The starting design was a nanobody modelled against bacterial 3-dehydroquinate dehydratase, with each chain numbered sequentially.

Target: MAEIDARLQALGRELDVEVESFQTNHEGEMCERIHQAYADGVDAVLINAGAWTHYSYGIRDALAILPVPIVEIHMSNIHAREPFHHQSVFAEIAKGQICGFGTESYLLGLCAAVAATAQ

Starting binder: QVQLVESGGGSVQAGGSLRLSCAASGRTSSIRSMAWFRQAPGKERENVAVILLYNGYAYYAESVKGRFTISRDNAKNTVYLQMNSLKPEDTAVYYCAARYLFGRNVYSASSYKYWGQGTQVTVSS

The predicted pose of the binder on its target:
Amino acid sequence: MAEIDARLQALGRELDVEVESFQTNHEGEMCERIHQAYADGVDAVLINAGAWTHYSYGIRDALAILPVPIVEIHMSNIHAREPFHHQSVFAEIAKGQICGFGTESYLLGLCAAVAATAQ
Amino acid sequence: QVQLVESGGGSVQAGGSLRLSCAASGRTSSIRSMAWFRQAPGKERENVAVILLYNGYAYYAESVKGRFTISRDNAKNTVYLQMNSLKPEDTAVYYCAARYLFGRNVYSASSYKYWGQGTQVTVSS
């Protein structure tokens, strides 16, 4: 995660973007962080929610308050796995999804977020 | 490289209304958000309202919610602040600001690179 963060920071500098990373194993902490992102007035969110992607309506409801693009990130191609991995409860609130490119999914997601907020 | 010119300030009695305008010129296509700030004598400059330019979403300071509305006319590169139900404590110099940086704090004055000259709003009792 530290390597992904360092690469995101470097790409952010090239794109004139401030990047802040957060990681937790606790669903409630993720919800609280998302609420804080709204309070801070962030411009976009990239989220890799792991298994929560398939069932967490708590995280979905937290994300739904954000008035800015949400880019859903997966390192693996979730559509090439078991059928229950195909479903994302975030799908109707996300601006888009980047999956299957390993750590590059995060960097591509940052590019997508910047493009989605361009005039 | 971006110029901001405010207009619409003036004097009004409490309960009245004013509409501020901010015309942006120059390299405006890279601006992420625009905002109104205000500074009363002896106080620090404070955020009043922010508008995100790509989707029109607006943020407001608690003290002005329900009374002020920020809006944009994309065709004219102009941002407005409609101020209703004005109070003496709304008396201040109002500044338009524009933000280049894509980040996380639309409320902080330090996030805004370009500033207008300011326009005086005076609300008398």
């Amino acid at each position: 995660m530290a390597e992904i963060d360092a690469r995101l920071q470097a790409l952010g500098r090239e794109l004139d973007v401030e990047v802040e990373s957060f990681q937790t194993n606790h669903e409630g902490e993720m919800c609280e962080r998302i609420h804080q992102a709204y309070a801070d007035g962030v411009d976009a969110v990239l989220i890799n929610a792991g298994a929560w992607t398939h069932y967490s309506y708590g995280i979905r409801d937290a994300l739904a308050i954000l008035p800015v693009p949400i880019v859903e990130i997966h390192m693996s191609n979730i559509h090439a796995r078991e059928p229950f991995h195909h479903q994302s409860v975030f799908a109707e609130i996300a601006k888009g999804q980047i999956c299957g490119f390993g750590t590059e999914s995060y960097l591509l997601g940052l590019c997508a977020a910047v493009a989605a907020t361009a005039q | 490289q971006v110029q901001l010119v405010e207009s619409g300030g003036g004097s009004v009695q409490a309960g009245g209304s004013l509409r501020l305008s901010c015309a942006a010129s120059g390299r405006t296509s890279s601006i992420r958000s625009m905002a109104w700030f205000r500074q009363a004598p002896g106080k620090e400059r404070e955020n009043v309202a922010v508008i995100l330019l790509y989707n029109g979403y607006a943020y407001y300071a608690e003290s002005v919610k329900g009374r002020f509305t920020i809006s944009r006319d994309n065709a004219k590169n102009t941002v407005y602040l409609q101020m209703n139900s004005l109070k003496p404590e709304d008396t201040a110099v109002y500044y338009c600001a524009a933000r280049y940086l894509f980040g996380r704090n639309v409320y902080s004055a330090s996030s805004y690179k370009y500033w207008g000259q300011g326009t005086q709003v005076t609300v008398s009792s």

Every structure and outcome described here was computed, and none was measured. The binder's CDR3 lay along the target's acidic loops, with R99 paired to target D43 and R104 to target E20. Binder F102 rested on a largely hydrophobic target patch formed by V17, D43, A44, A113, V114 and T117. CDR2 covered the target's Y38, P67 and P69, while CDR1 reached T117 and Q119.

F102K yielded a binder predicted to grip the target far more firmly than the starting design. K102 gave up the hydrophobic patch but made backbone hydrogen bonds to target E18 and D43, and binder L101 now occupied much of the patch. The loop had apparently shifted, placing leucine against the nonpolar surface and a positive charge near acidic residues. This variant became the running best.

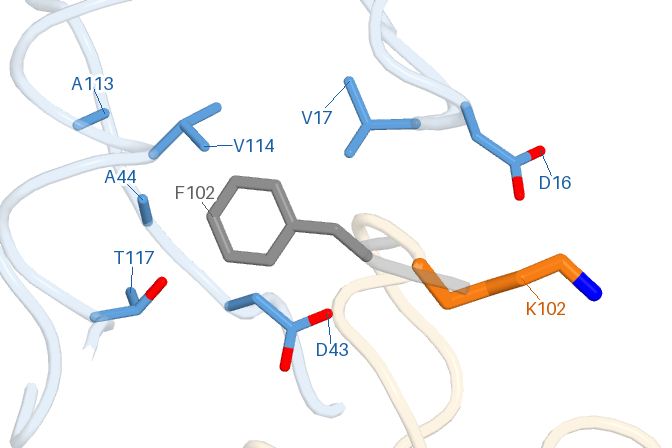
F102K near target D16, V17, D43 and V114, with the old side chain gray, the new one orange and target residues blue. Each close-up shows one of several predicted models, with close polar atoms joined by dashes; the discussion ignores those that don't recur across predictions.

According to the prediction, the Y54N variant bound far worse than the running best. The tyrosine had packed against target P69 and T117. Asparagine kept T117 and hydrogen-bonded to the backbone of A116, but lost P69, suggesting that a broad ring was worth more here than that polar contact.

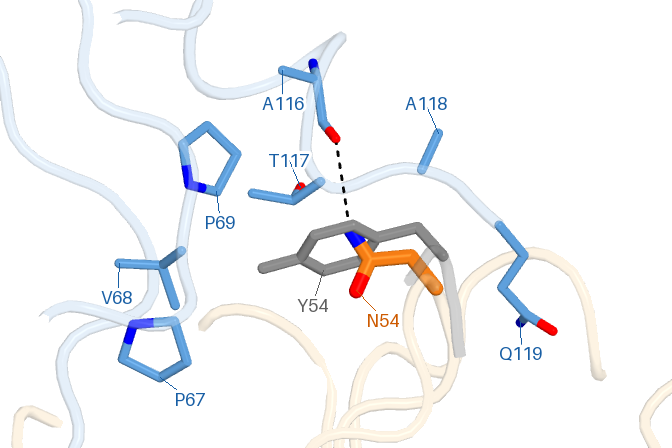
Y54N with target P69, A116 and T117.

Predicted affinity after R99Y with G103N was sharply reduced, and the variant could not be placed reliably. Binder R99 had formed a salt bridge with target D43, which tyrosine could not reproduce, and G103 had held the same residue through its backbone. Either substitution might have been responsible.

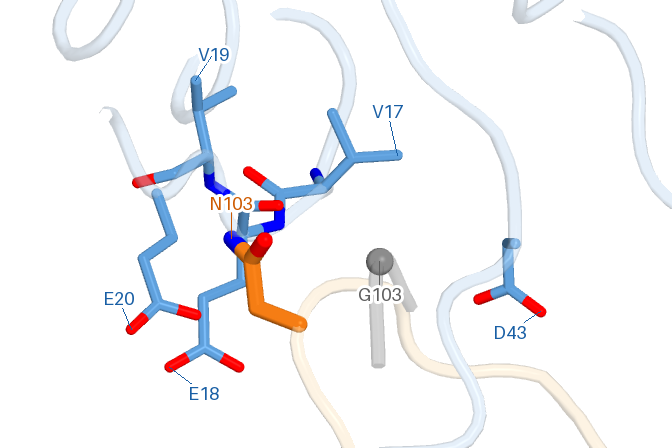
G103N near target E18, E20 and D43, overlaid on the earlier pose.

For the binder carrying L101N and G103H, modelled association was strongly disfavored relative to the running best, with no dependable pose. Asparagine offered a polar group where leucine had touched target V17, V114 and T117, and histidine may have crowded the backbone's approach to D43.

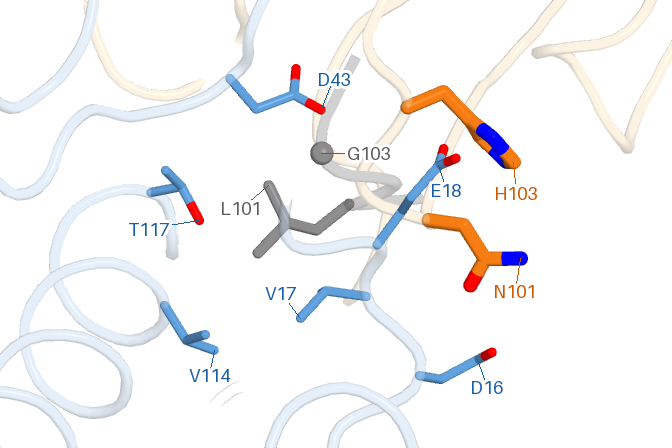
L101N and G103H near target V17, D43 and V114, overlaid on the earlier pose.

R99Y with R104H yielded a binder expected to hold the target far less firmly, and its position was uncertain. The arginines had formed salt bridges, R99 with target D43 and R104 with E20 and D40. Replacing both with largely neutral rings probably weakened the attraction to this acidic surface.

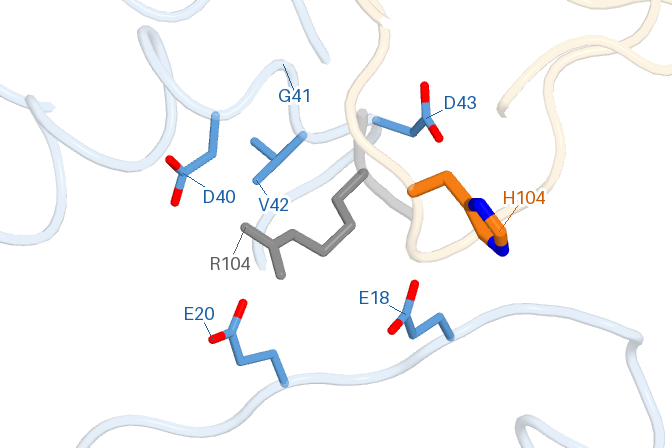
R104H near target E20, D40 and V42, overlaid on the earlier pose.

The variant combining Y100F, G103S and R104F was predicted to bind far worse than the running best. Binder Y100 had only grazed target D16, whereas G103 and R104 had supplied backbone bonds and salt bridges. The latter positions were likelier causes, though no trustworthy pose emerged to confirm this.

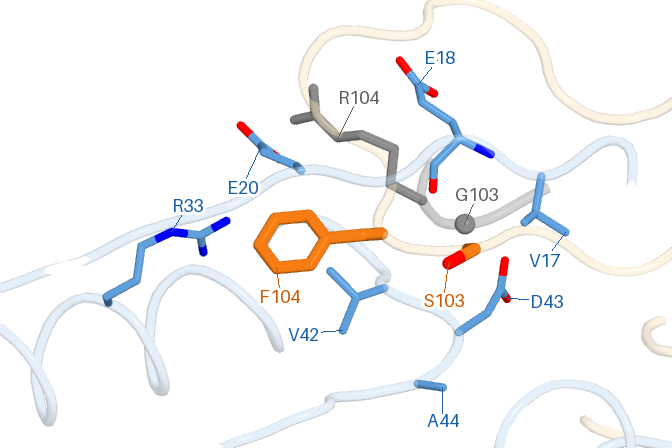
R104F and G103S near target E18, E20 and D43, overlaid on the earlier pose.

Computed affinity after L101V with N105L fell steeply, leaving the binding geometry unresolved. The shorter valine may have reached the hydrophobic patch less well. Binder N105 had bonded to target D40 and G41 through its backbone, which leucine also possesses, so those contacts alone did not explain the loss.

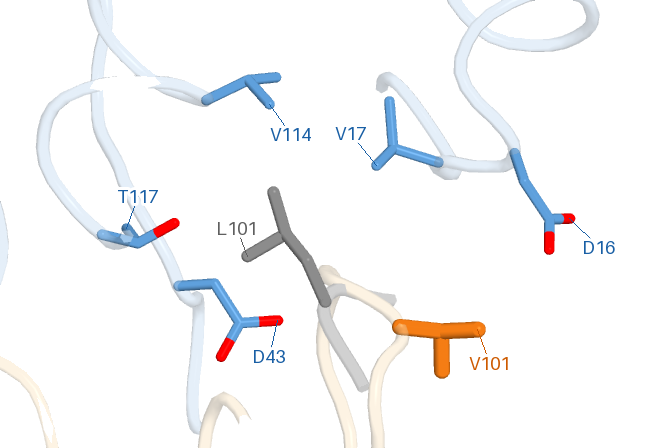
L101V near target V17, V114 and T117, overlaid on the earlier pose.

With Y57F and Y107H, predicted association was favored over the running best. F57 exchanged a hydrogen bond to target Y38 for packing against it, and still touched P67. Binder Y107 had bonded to the backbone of Y38 and packed on D40 and G41; histidine instead bonded to the backbone of A39. Neither substitution could be credited alone, and both were carried forward. In this model, binder K102 formed a salt bridge with target D16, and the G103 backbone bonded to E18.

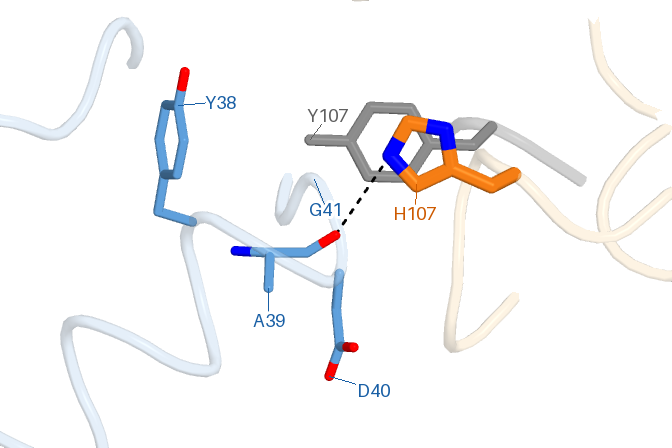
Y107H with target Y38, A39, D40 and G41.

G103R yielded a binder predicted to grip far less firmly than the new running best. Arginine packed against target E18, but the backbone hydrogen bond to that residue disappeared, as did hydrogen bonds from binder R32 and Y54. Even a complementary charge was unhelpful, suggesting that the loop needed glycine's small size or flexibility.

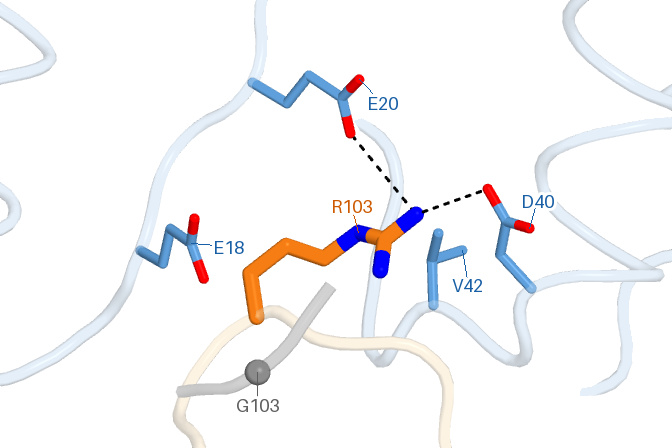
G103R with target E18, E20 and D40.

According to the prediction, the L101G, K102I and S111N variant bound worse than the running best. Glycine vacated the hydrophobic patch, and I102 moved onto target V17, D43 and V114, surrendering the salt bridge with D16. Binder N111, at a position previously without steady contact, only brushed E18. Partial refilling of the patch may have limited the damage.

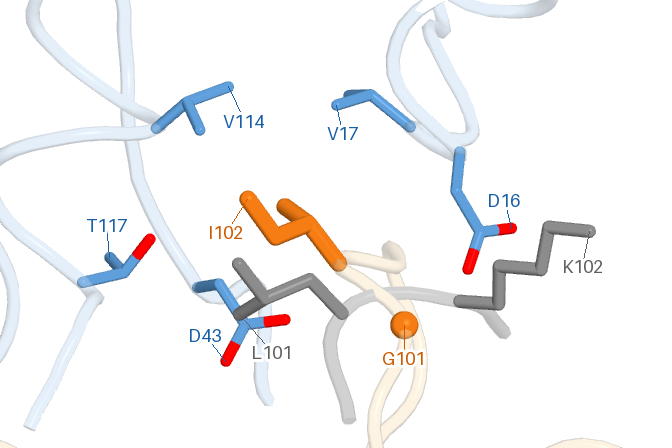
K102I and L101G near target D16, V17 and V114, with the old binder overlaid on the new pose.

Modelled affinity after K102I with G103R was greatly reduced. Isoleucine again traded the salt bridge with target D16 for packing on V17, D43 and V114. R103 gained a salt bridge with E18, but this evidently did not compensate, consistent with the poor result for G103R alone.

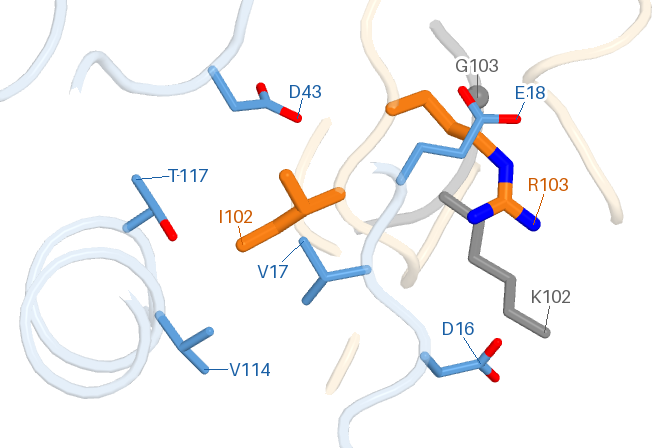
K102I and G103R near target D16, E18 and D43, with the old binder overlaid on the new pose.

For the binder carrying K102L, G103R and R104V, computed association was heavily disfavored, and no convincing placement was found. The variant lost lysine's pairing with target D16 and repeated the unfavorable G103R. Binder R104 had made only glancing contacts in the running best, so its share was unclear.

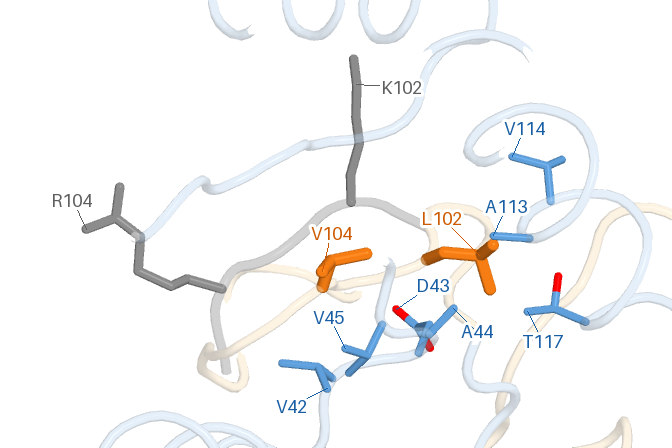
K102L and R104V near target D43, A44 and V114, overlaid on the earlier pose.

L52G, G103H and V106L together gave a binder expected to grip far less firmly, without a well-defined pose. Binder L52 had lightly touched target P67 and V68, while V106 had bonded to D40 through its backbone and packed on G41. Losing G103 was a plausible cause, but was not isolated.

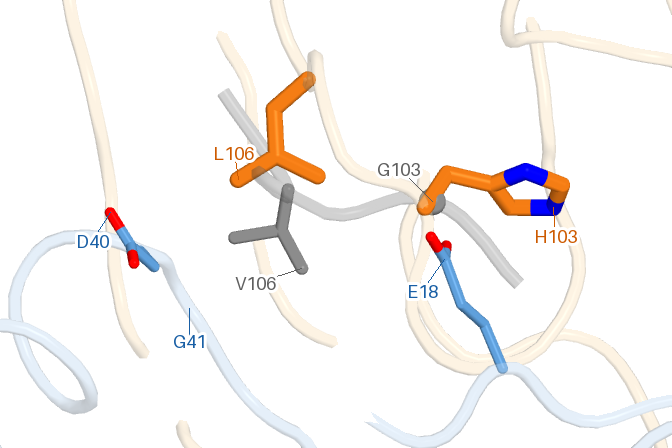
G103H and V106L with target E18, D40 and G41.

The T28I, R32H and L101F variant was predicted to bind better than the running best. F101 retained leucine's packing partners and added target A44 and A113, covering the patch that F102 had originally occupied. H32 lost arginine's hydrogen bonds to T117 but packed on D43 and T117, and position 28 gained a backbone bond to Q119. Fuller coverage of the patch plausibly helped, although the contributions could not be separated. All three substitutions were kept.

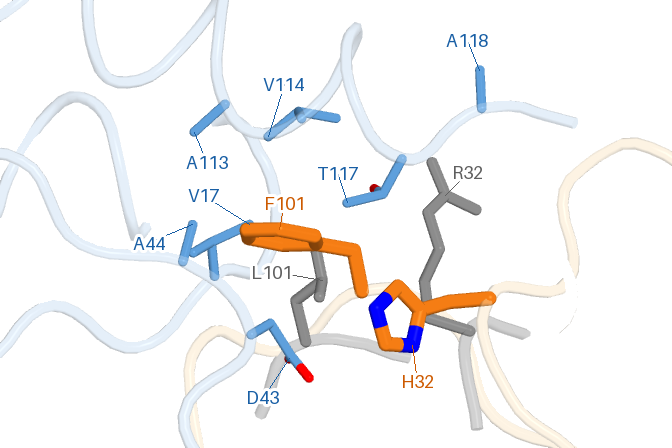
L101F and R32H with target V17, D43, A44, A113, V114 and T117.

Predicted affinity after L53T, F57Y and G103D dropped markedly, and the model gave no reliable arrangement. Binder L53 had packed on target Q119, and F57 on P67. The G103 backbone had returned to target D43 in the running best, so aspartate there risked both crowding and charge repulsion.

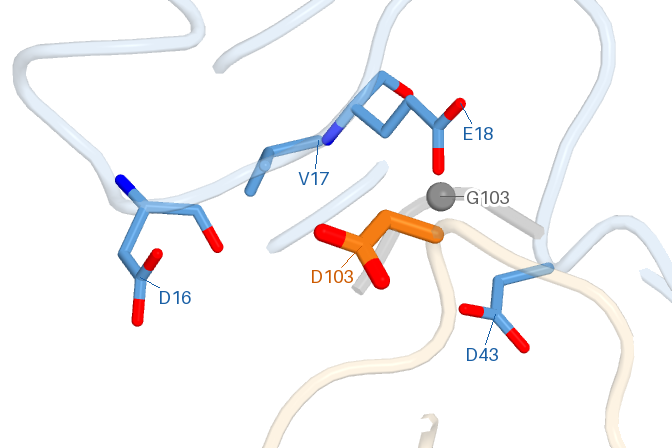
G103D near target D16, E18 and D43, overlaid on the earlier pose.

For the binder carrying F101Y, modelled association was strongly disfavored relative to the running best, and the pose became uncertain. Only a hydroxyl had been added to the ring lying against target V17, A44, A113 and V114. The patch probably lacked room or a hydrogen-bonding partner for it.

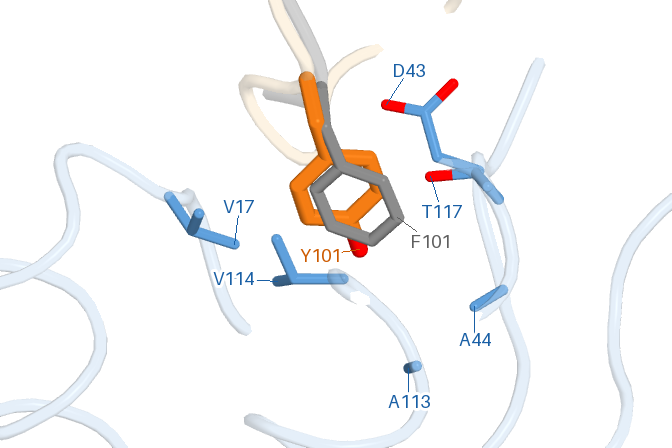
F101Y near target V17, A44, A113 and V114, overlaid on the earlier pose.

The best design overall carried T28I, R32H, Y57F, L101F, F102K and Y107H. It had a confidently modelled interface and was predicted to bind far better than the starting design.

Final binder: QVQLVESGGGSVQAGGSLRLSCAASGRISSIHSMAWFRQAPGKERENVAVILLYNGFAYYAESVKGRFTISRDNAKNTVYLQMNSLKPEDTAVYYCAARYFKGRNVHSASSYKYWGQGTQVTVSS

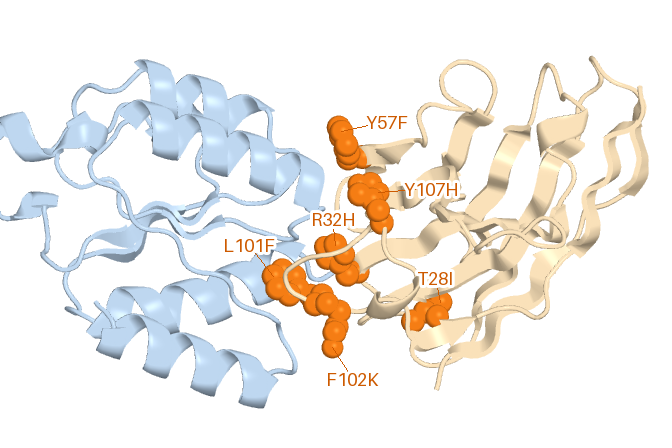
The final complex, with the target pale blue, the binder pale orange and side chains differing from the start as orange spheres.

The predictions favored a CDR3 that filled the target's hydrophobic patch while matching the surrounding negative charge. Binder position 101 suited a sizeable nonpolar side chain, with phenylalanine covering the most surface around target V17, A44, A113 and V114. Lysine was favored at 102, beside target D16, and glycine at 103, where the backbone met D43. The best design also retained R99 against target D43, R104 against E20 and D40, and backbone bonds from N105 and V106 to the D40–G41 segment. In CDR2, it kept aromatic rings at 54 and 57 against target P69 and P67.

The clearest changes to avoid were a hydroxyl on the ring at 101, asparagine in place of Y54, and a side chain at 103, where every replacement accompanied a large predicted loss. Removing the CDR3 arginines also appeared unfavorable, although this was tested only in combinations.